The target is a malectin-like domain-containing protein from Prunus armeniaca.

Target sequence: MQIKDPSDYWSGYPSDDFDRIWDAVEVGNGLVKVTTDAQTIDTSVPDEPPVAAFQYGITTSKTSEAILLVTDLPPVEVPIYIIMYFSEVNELDSTQTRSFEIYINGKSHFDPIVPVYGSVVEMSITNISASSNTSFSLVATSDSTLPPLINAMEVYYVSGPITDGTESKDGW

Starting minibinder sequence: GPPPRRYRLAERKRVDGDGNVVYTLEIVDENDRVLYALSVIIRSDMSDATVARAEAYLDRVRARMLELIAELDAQ

Predicted complex (target, then binder):
């Protein structure tokens, strides 16, 4: 069994068997790559992500800075299915809180996410439509002392037959 | 009578051979389609503080999923 960089996968949705698109989080302006200090990370959440996805996380340098999630979606709205994976990279002390919300086109759609040290929080969302113009961001809650953090994201969408074999990516 | 319930909270707990626990909370519609899901792993070797933090988080998510279900059923 080979475990690959998430960006090496290609998938279709909803017309085929379960396929998975892994997109590496791209480090850019304002984004900081952090390495987990956990010796053990159990990845046995329902979609069974590879352990390699949790060696690094992407955060921002300031709590007030959002993570803008880059997707490789077509310019027209299509039904999508998102899976996001979170793992806290350091064991927090009593003065620290990491809590953030997922915003889609500026509206919060879910309860705040609180990553767990040395394990995985998996969040999945169906029944939404998005395009290349849809914004996805992670924004710290007002009570958070730490910025948002994410390890990996998969986006599944309806696509036609793939004629050139190119891997599909959500840009990170 | 009251309108039929169209949505429910499904909650699952799985324990592996090392004592690690996977909790899964789902909002499921009347056709057994999962709309929203959250899973959290609690490892057997976590500190008490980390476990307490994770359990408090699961409680908040459960409460909010029940609120969302009530809103969805009221539509």
């Amino acid at each position: 069994m080979q475990i690959k960089d998430p960006s090496d996968y290609w998938s279709g949705y909803p017309s085929d068997d379960f396929d998975r698109i892994w997109d590496a989080v791209e480090v850019g302006n304002g984004l900081v790559k952090v390495t987990t200090d956990a010796q053990t990370i159990d990845t046995s959440v329902p979609d069974e992500p590879p352990v390699a996805a949790f060696q690094y996380g992407i955060t921002t340098s300031k709590t007030s800075e959002a993570i803008l999630l880059v997707t490789d979606l077509p310019p027209v709205e299509v039904p999508i299915y998102i899976i996001m994976y979170f793992s806290e990279v350091n064991e927090l002390d009593s003065t620290q809180t990491r809590s953030f919300e997922i915003y889609i086109n500026g509206k919060s759609h879910f309860d705040p996410i609180v990553p767990v040290y040395g394990s995985v929080v998996e969040m999945s969302i169906t029944n939404i439509s998005a395009s290349s113009n849809t914004s996805f961001s992670l924004v710290a809650t007002s009570d958070s002392t730490l910025p948002p953090l994410i390890n990996a994201m998969e986006v599944y969408y309806v696509s036609g037959p793939i004629t050139d074999g190119t891997e599909s990516k959500d840009g990170w | 009578g009251p309108p039929p319930r169209r949505y429910r909270l499904a909650e699952r707990k799985r324990v592996d051979g090392d004592g690690n626990v996977v909790y899964t909370l789902e909002i499921v519609d009347e056709n057994d389609r999962v709309l929203y899901a959250l899973s959290v792993i609690i490892r057997s070797d976590m500190s008490d503080a980390t476990v307490a933090r994770a359990e408090a988080y699961l409680d908040r998510v459960r409460a909010r999923m029940l609120e969302l279900i009530a809103e969805l059923d009221a539509q």

All structures and outcomes here are computed predictions, untested by experiment.

According to the prediction, V22I with L35H makes the binder much worse at holding the target. In the starting design, Val22 in the second strand grazes target Ser44, and Leu35 in the third hydrogen-bonds through its backbone to target Thr126. The variant has no reliable pose, and these contacts do not explain why.

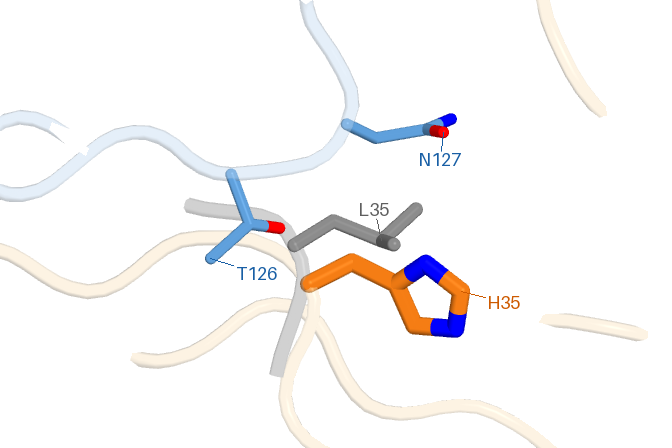
L35H overlaid on the starting pose near Thr126 and Asn127, with the old side chain gray, the new one orange and target residues blue. Here and below, any dashes link polar atoms that lie close in one sampled model; some don't hold up in repeat predictions, and the text doesn't count them.

The combination of I41N and R64K is computed to be strongly destabilizing for binding. The binder's third-strand Ile41 packs against target residues 42–45 and Ser119, while its helical Arg64 forms a salt bridge with target Asp111. No dependable pose remains. Lysine keeps the charge, but polar asparagine may replace isoleucine's packing poorly.

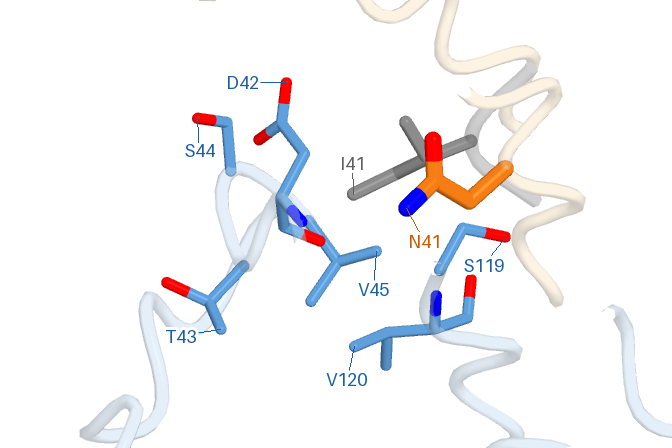
I41N overlaid on the starting pose near target residues 42–45, Ser119 and Val120.

For the M46V, Y57F variant, predicted affinity falls steeply. The binder's loop residue Met46 lies against target Val116 and Ser119, and its helical Tyr57 against target Ile113, Val114 and Val121. The variant's placement is uncertain; either valine's shorter reach or the missing hydroxyl could be responsible.

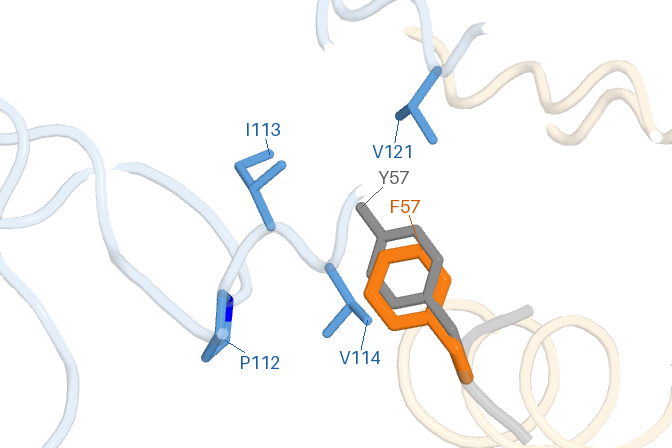
Y57F overlaid on the starting pose near target Ile113, Val114 and Val121.

With A37S and Y57Q, modelled affinity is up sharply, and this variant becomes the current lead. Third-strand Ser37 keeps alanine's backbone pairing with target Ser124. Gln57 packs only against target Val114, but its amide also hydrogen-bonds to that residue's backbone. Elsewhere, binder Arg60 gains a salt bridge to target Asp111 and binder Arg43 a hydrogen bond to target Thr40, while binder Ile41 loses its pairing with target Val120. The added polar contacts plausibly help, though neither change is isolated.

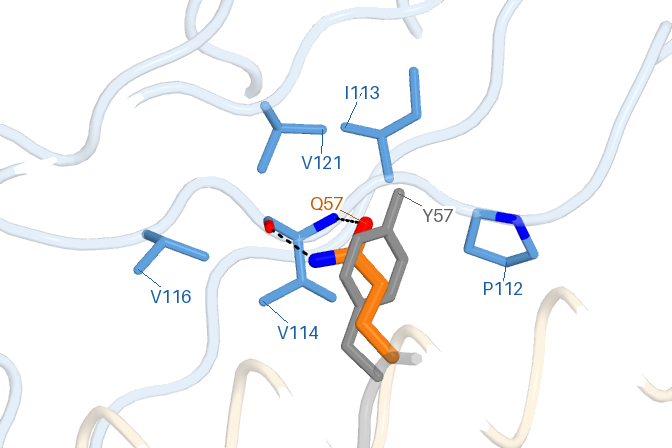
Y57Q beside target Ile113, Val114 and Val121.

The binder with D18K and V40L should, by prediction, bind more avidly than the current lead, and both changes are kept. Loop position 18 makes no lasting target contact with either side chain. Third-strand Leu40 rests on target Val121 as valine did, and binder Arg53 loses a hydrogen bond to target Gln96. A larger side chain may fill this nonpolar spot better, but the contacts offer no clear explanation.

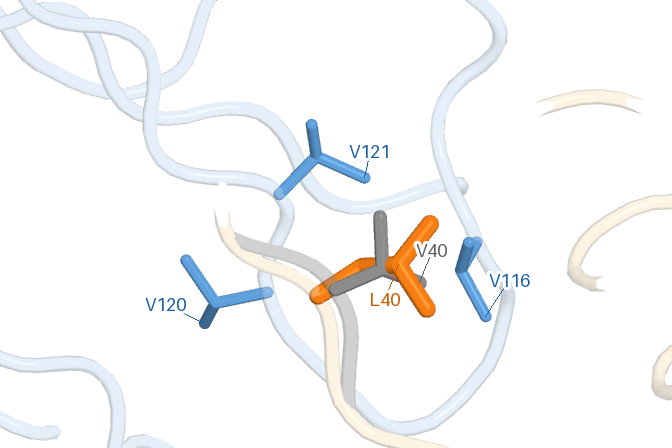
V40L beside target Val116, Val120 and Val121.

In the model, L40M with R64K greatly weakens the binder's hold. Met40 still meets target Val121, and Lys64 touches target Phe110 as well as Asp111. However, binder Arg43 loses a hydrogen bond to target Thr40, Met46 leaves target Val116, and Ser47 releases target Glu91. Flexible methionine may support the neighboring loop less well than leucine. The current lead stands.

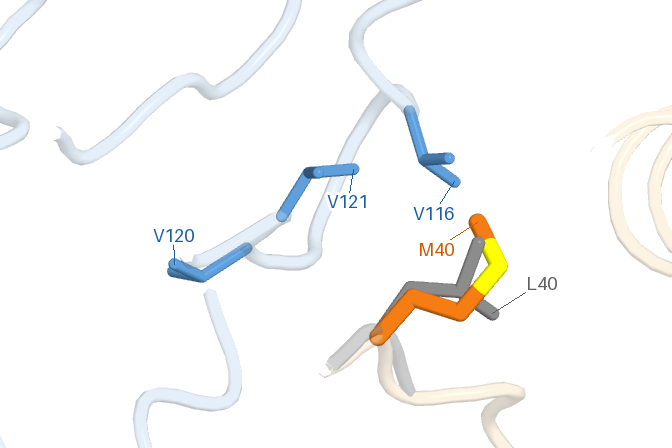
L40M beside target Val116, Val120 and Val121.

Together, S37E and R43M are predicted to destabilize binding severely. In the current lead, Ser37 pairs with target Ser124, and loop residue Arg43 hydrogen-bonds to target Thr40 and Gly118 while lying against Asp42. The variant cannot be placed reliably. Methionine lacks arginine's hydrogen-bond donors, and glutamate adds negative charge near an acidic target, so either could contribute.

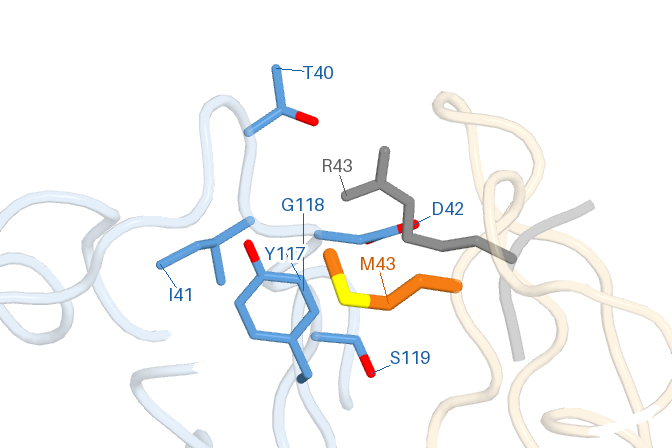
R43M overlaid on the lead's pose near target Thr40, Asp42 and Gly118.

For the S39I, R64K variant, computed affinity drops far below that of the current lead. The binder's third-strand Ser39 pairs with the backbone of target Glu122 and sits against Val45 and Pro46, while its Arg64 touches target Asp111. No trustworthy pose emerges, perhaps because branched isoleucine crowds a space suited to serine.

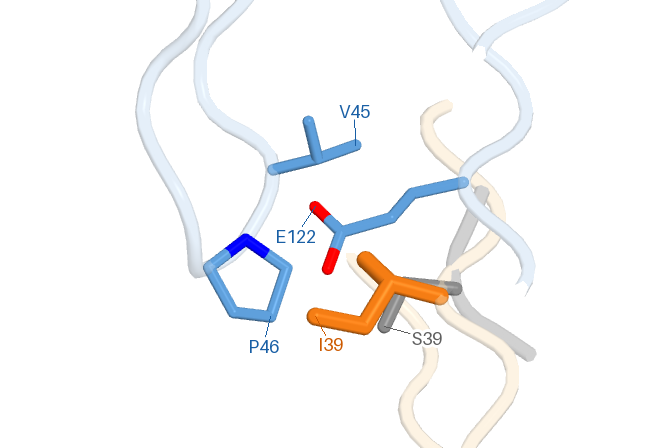
S39I overlaid on the lead's pose near target Val45, Pro46 and Glu122.

With L40D and R43V, expected affinity is sharply down, and the binding mode is unresolved. Aspartate puts a charge where binder Leu40 covers nonpolar target Val121, and valine cannot reproduce binder Arg43's hydrogen bonds to target Thr40 and Gly118. Both are plausible liabilities.

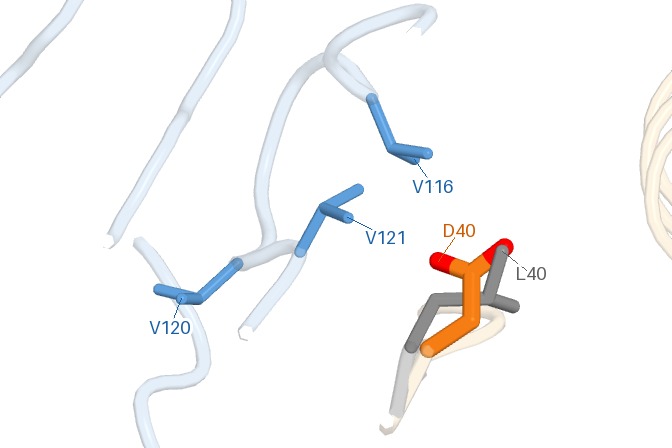
L40D overlaid on the lead's pose near target Val116, Val120 and Val121.

The binder with L35Q and V61N is predicted to bind far less avidly than the current lead, with no well-defined pose. Its Leu35 had bonded to target Thr126 and leaned on Asn127, and its helical Val61 had packed against target Phe110. Exchanging both for polar amides may cost nonpolar packing at the interface or within the binder.

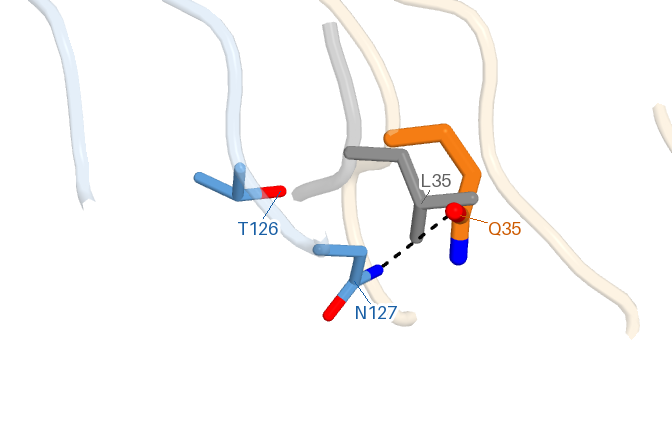
L35Q beside target Thr126 and Asn127.

According to the prediction, L38I with R53F leaves the binder much poorer at holding the target. In the current lead, third-strand Leu38 contacts target Val121, and helical Arg53 hydrogen-bonds to the backbone of target Asp93. The variant's pose is uncertain. Phenylalanine cannot donate that bond, and isoleucine's different branching may also fit less well.

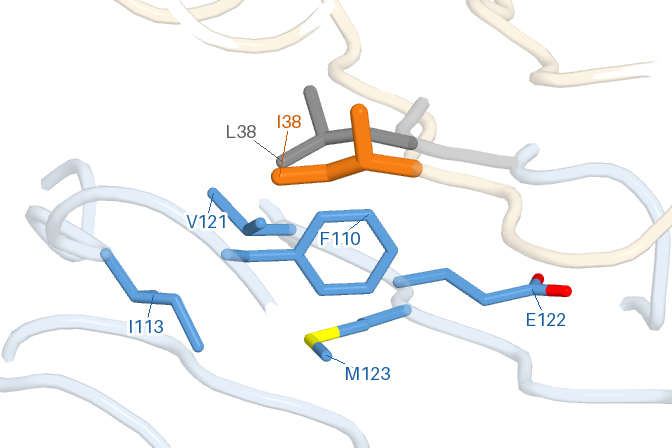
L38I beside target Phe110, Ile113 and Val121.

The pair Q57M and L68M is modelled as strongly destabilizing for binding. In the binder's helix, Met57 keeps glutamine's packing on target Val114 but not its hydrogen bond, and Met68 only brushes target His109, whereas leucine rested on Phe110. The binder shifts, losing contacts from Ile41, Arg43 and Thr50. This is consistent with a polar group being useful at position 57, although L68M could also be responsible.

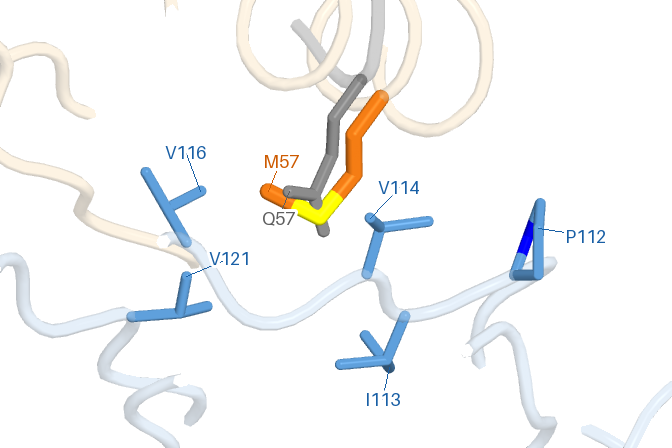
Q57M beside target Ile113, Val114 and Val116.

For the I41V, R64K variant, predicted affinity stays about level, and the current lead is retained. Binder Val41 touches fewer target residues but keeps Asp42 and Ser119, including the hydrogen bond to the latter. Binder Lys64 contacts target Asp111 as arginine did. Lysine thus appears tolerable, which points toward I41N, L40M and S39I as the likelier causes of the earlier losses involving R64K.

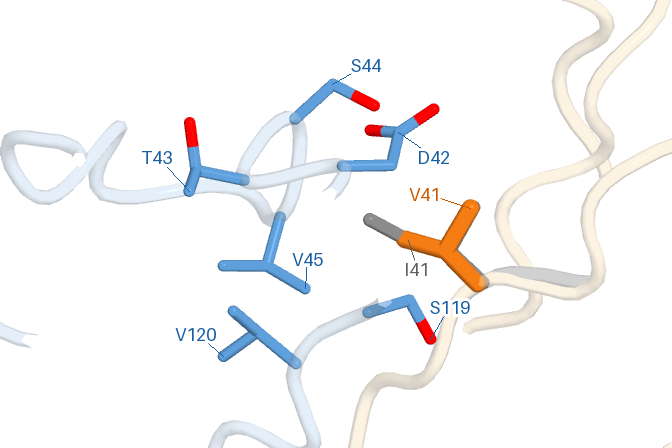
I41V beside target residues 42–45 and Ser119.

With R43V and T50E, computed affinity is down substantially. Binder Val43 still touches target Asp42 but loses the hydrogen bonds to Thr40 and Gly118. In the helix, Glu50 replaces threonine's hydrogen bond to target Glu91 with a probably repulsive like-charge approach. Binder Ser47 and Arg53 also lose their bonds to target Glu91 and Asp93, and a regained salt bridge from binder Arg64 to target Asp111 evidently does not compensate.

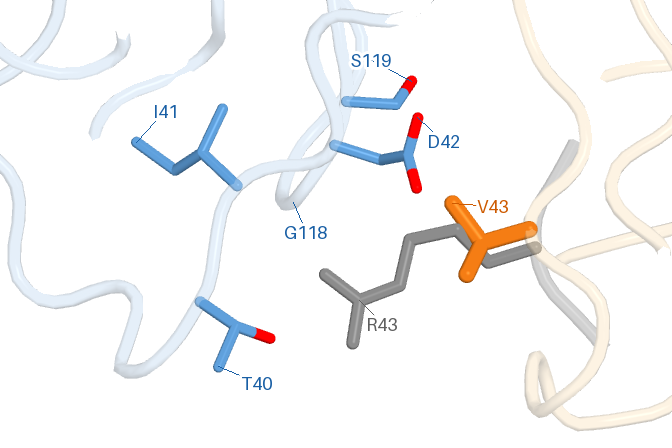
R43V beside target Thr40, Asp42 and Gly118.

The binder with V22T and A49R is expected to bind more avidly than the current lead, and replaces it. Thr22, like valine, only grazes target Ser44. In the helix, where Ala49 made no persistent contact, arginine hydrogen-bonds to the backbone of target Leu92 and lies against Asp93. Binder Arg53 recovers its bond to target Gln96, while Ser39 and Ile41 shed some packing. A long cationic side chain suits this acidic loop and may explain the gain, although A49R is not tested alone.

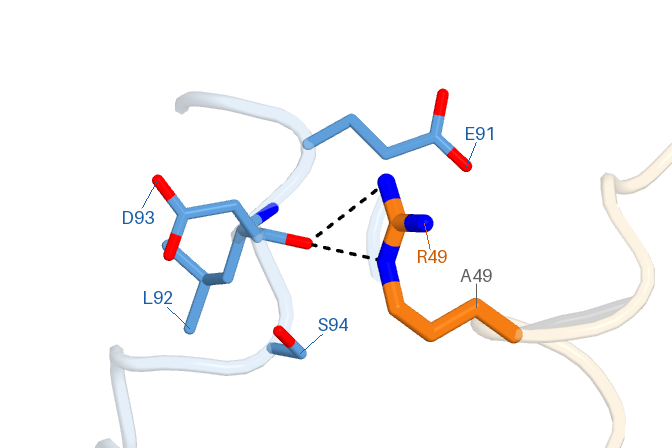
A49R beside target Glu91, Leu92, Asp93 and Ser94.

This design, carrying D18K, V22T, A37S, V40L, A49R and Y57Q, is the best overall, with a confidently modelled interface and predicted binding far stronger than at the start.

Final sequence: GPPPRRYRLAERKRVDGKGNVTYTLEIVDENDRVLYSLSLIIRSDMSDRTVARAEAQLDRVRARMLELIAELDAQ

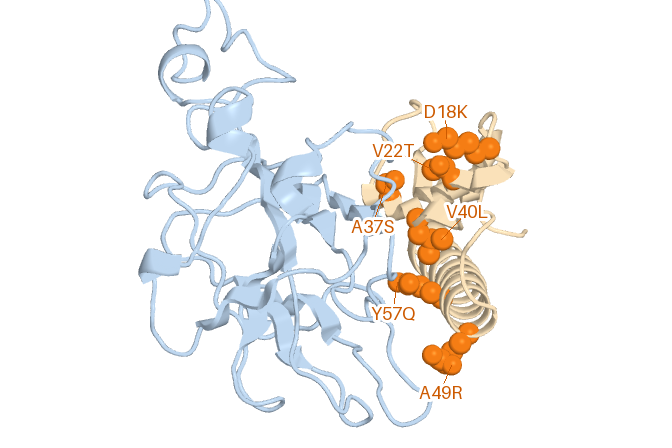
The final complex, with the target pale blue, the binder pale orange and side chains differing from the start as orange spheres.

The predictions favor a binder strand that pairs through positions 35, 37 and 39 with target Thr126, Ser124 and Glu122, with small side chains at 37 and 39. They favor nonpolar packing from binder Leu38 and Leu40 on target Val121, Tyr36 and Val61 on Phe110, Met46 on Val116, and isoleucine or valine at 41 beside Ser119.

Around this core, they favor hydrogen-bond donors and positive charge: binder Arg43 at target Thr40 and Gly118, Ser47 and Thr50 at Glu91, Arg49 and Arg53 along the Leu92–Gln96 loop, Gln57 at Val114, and Arg60 with arginine or lysine at 64 near Asp111. With the caveat that every change is tested in a pair, they disfavor replacing Arg43 or Arg53 with nonpolar residues, acids at 37, 40 or 50, bulk at 39, methionine at 40 or 57, and polar replacements at 35, 41 or 61.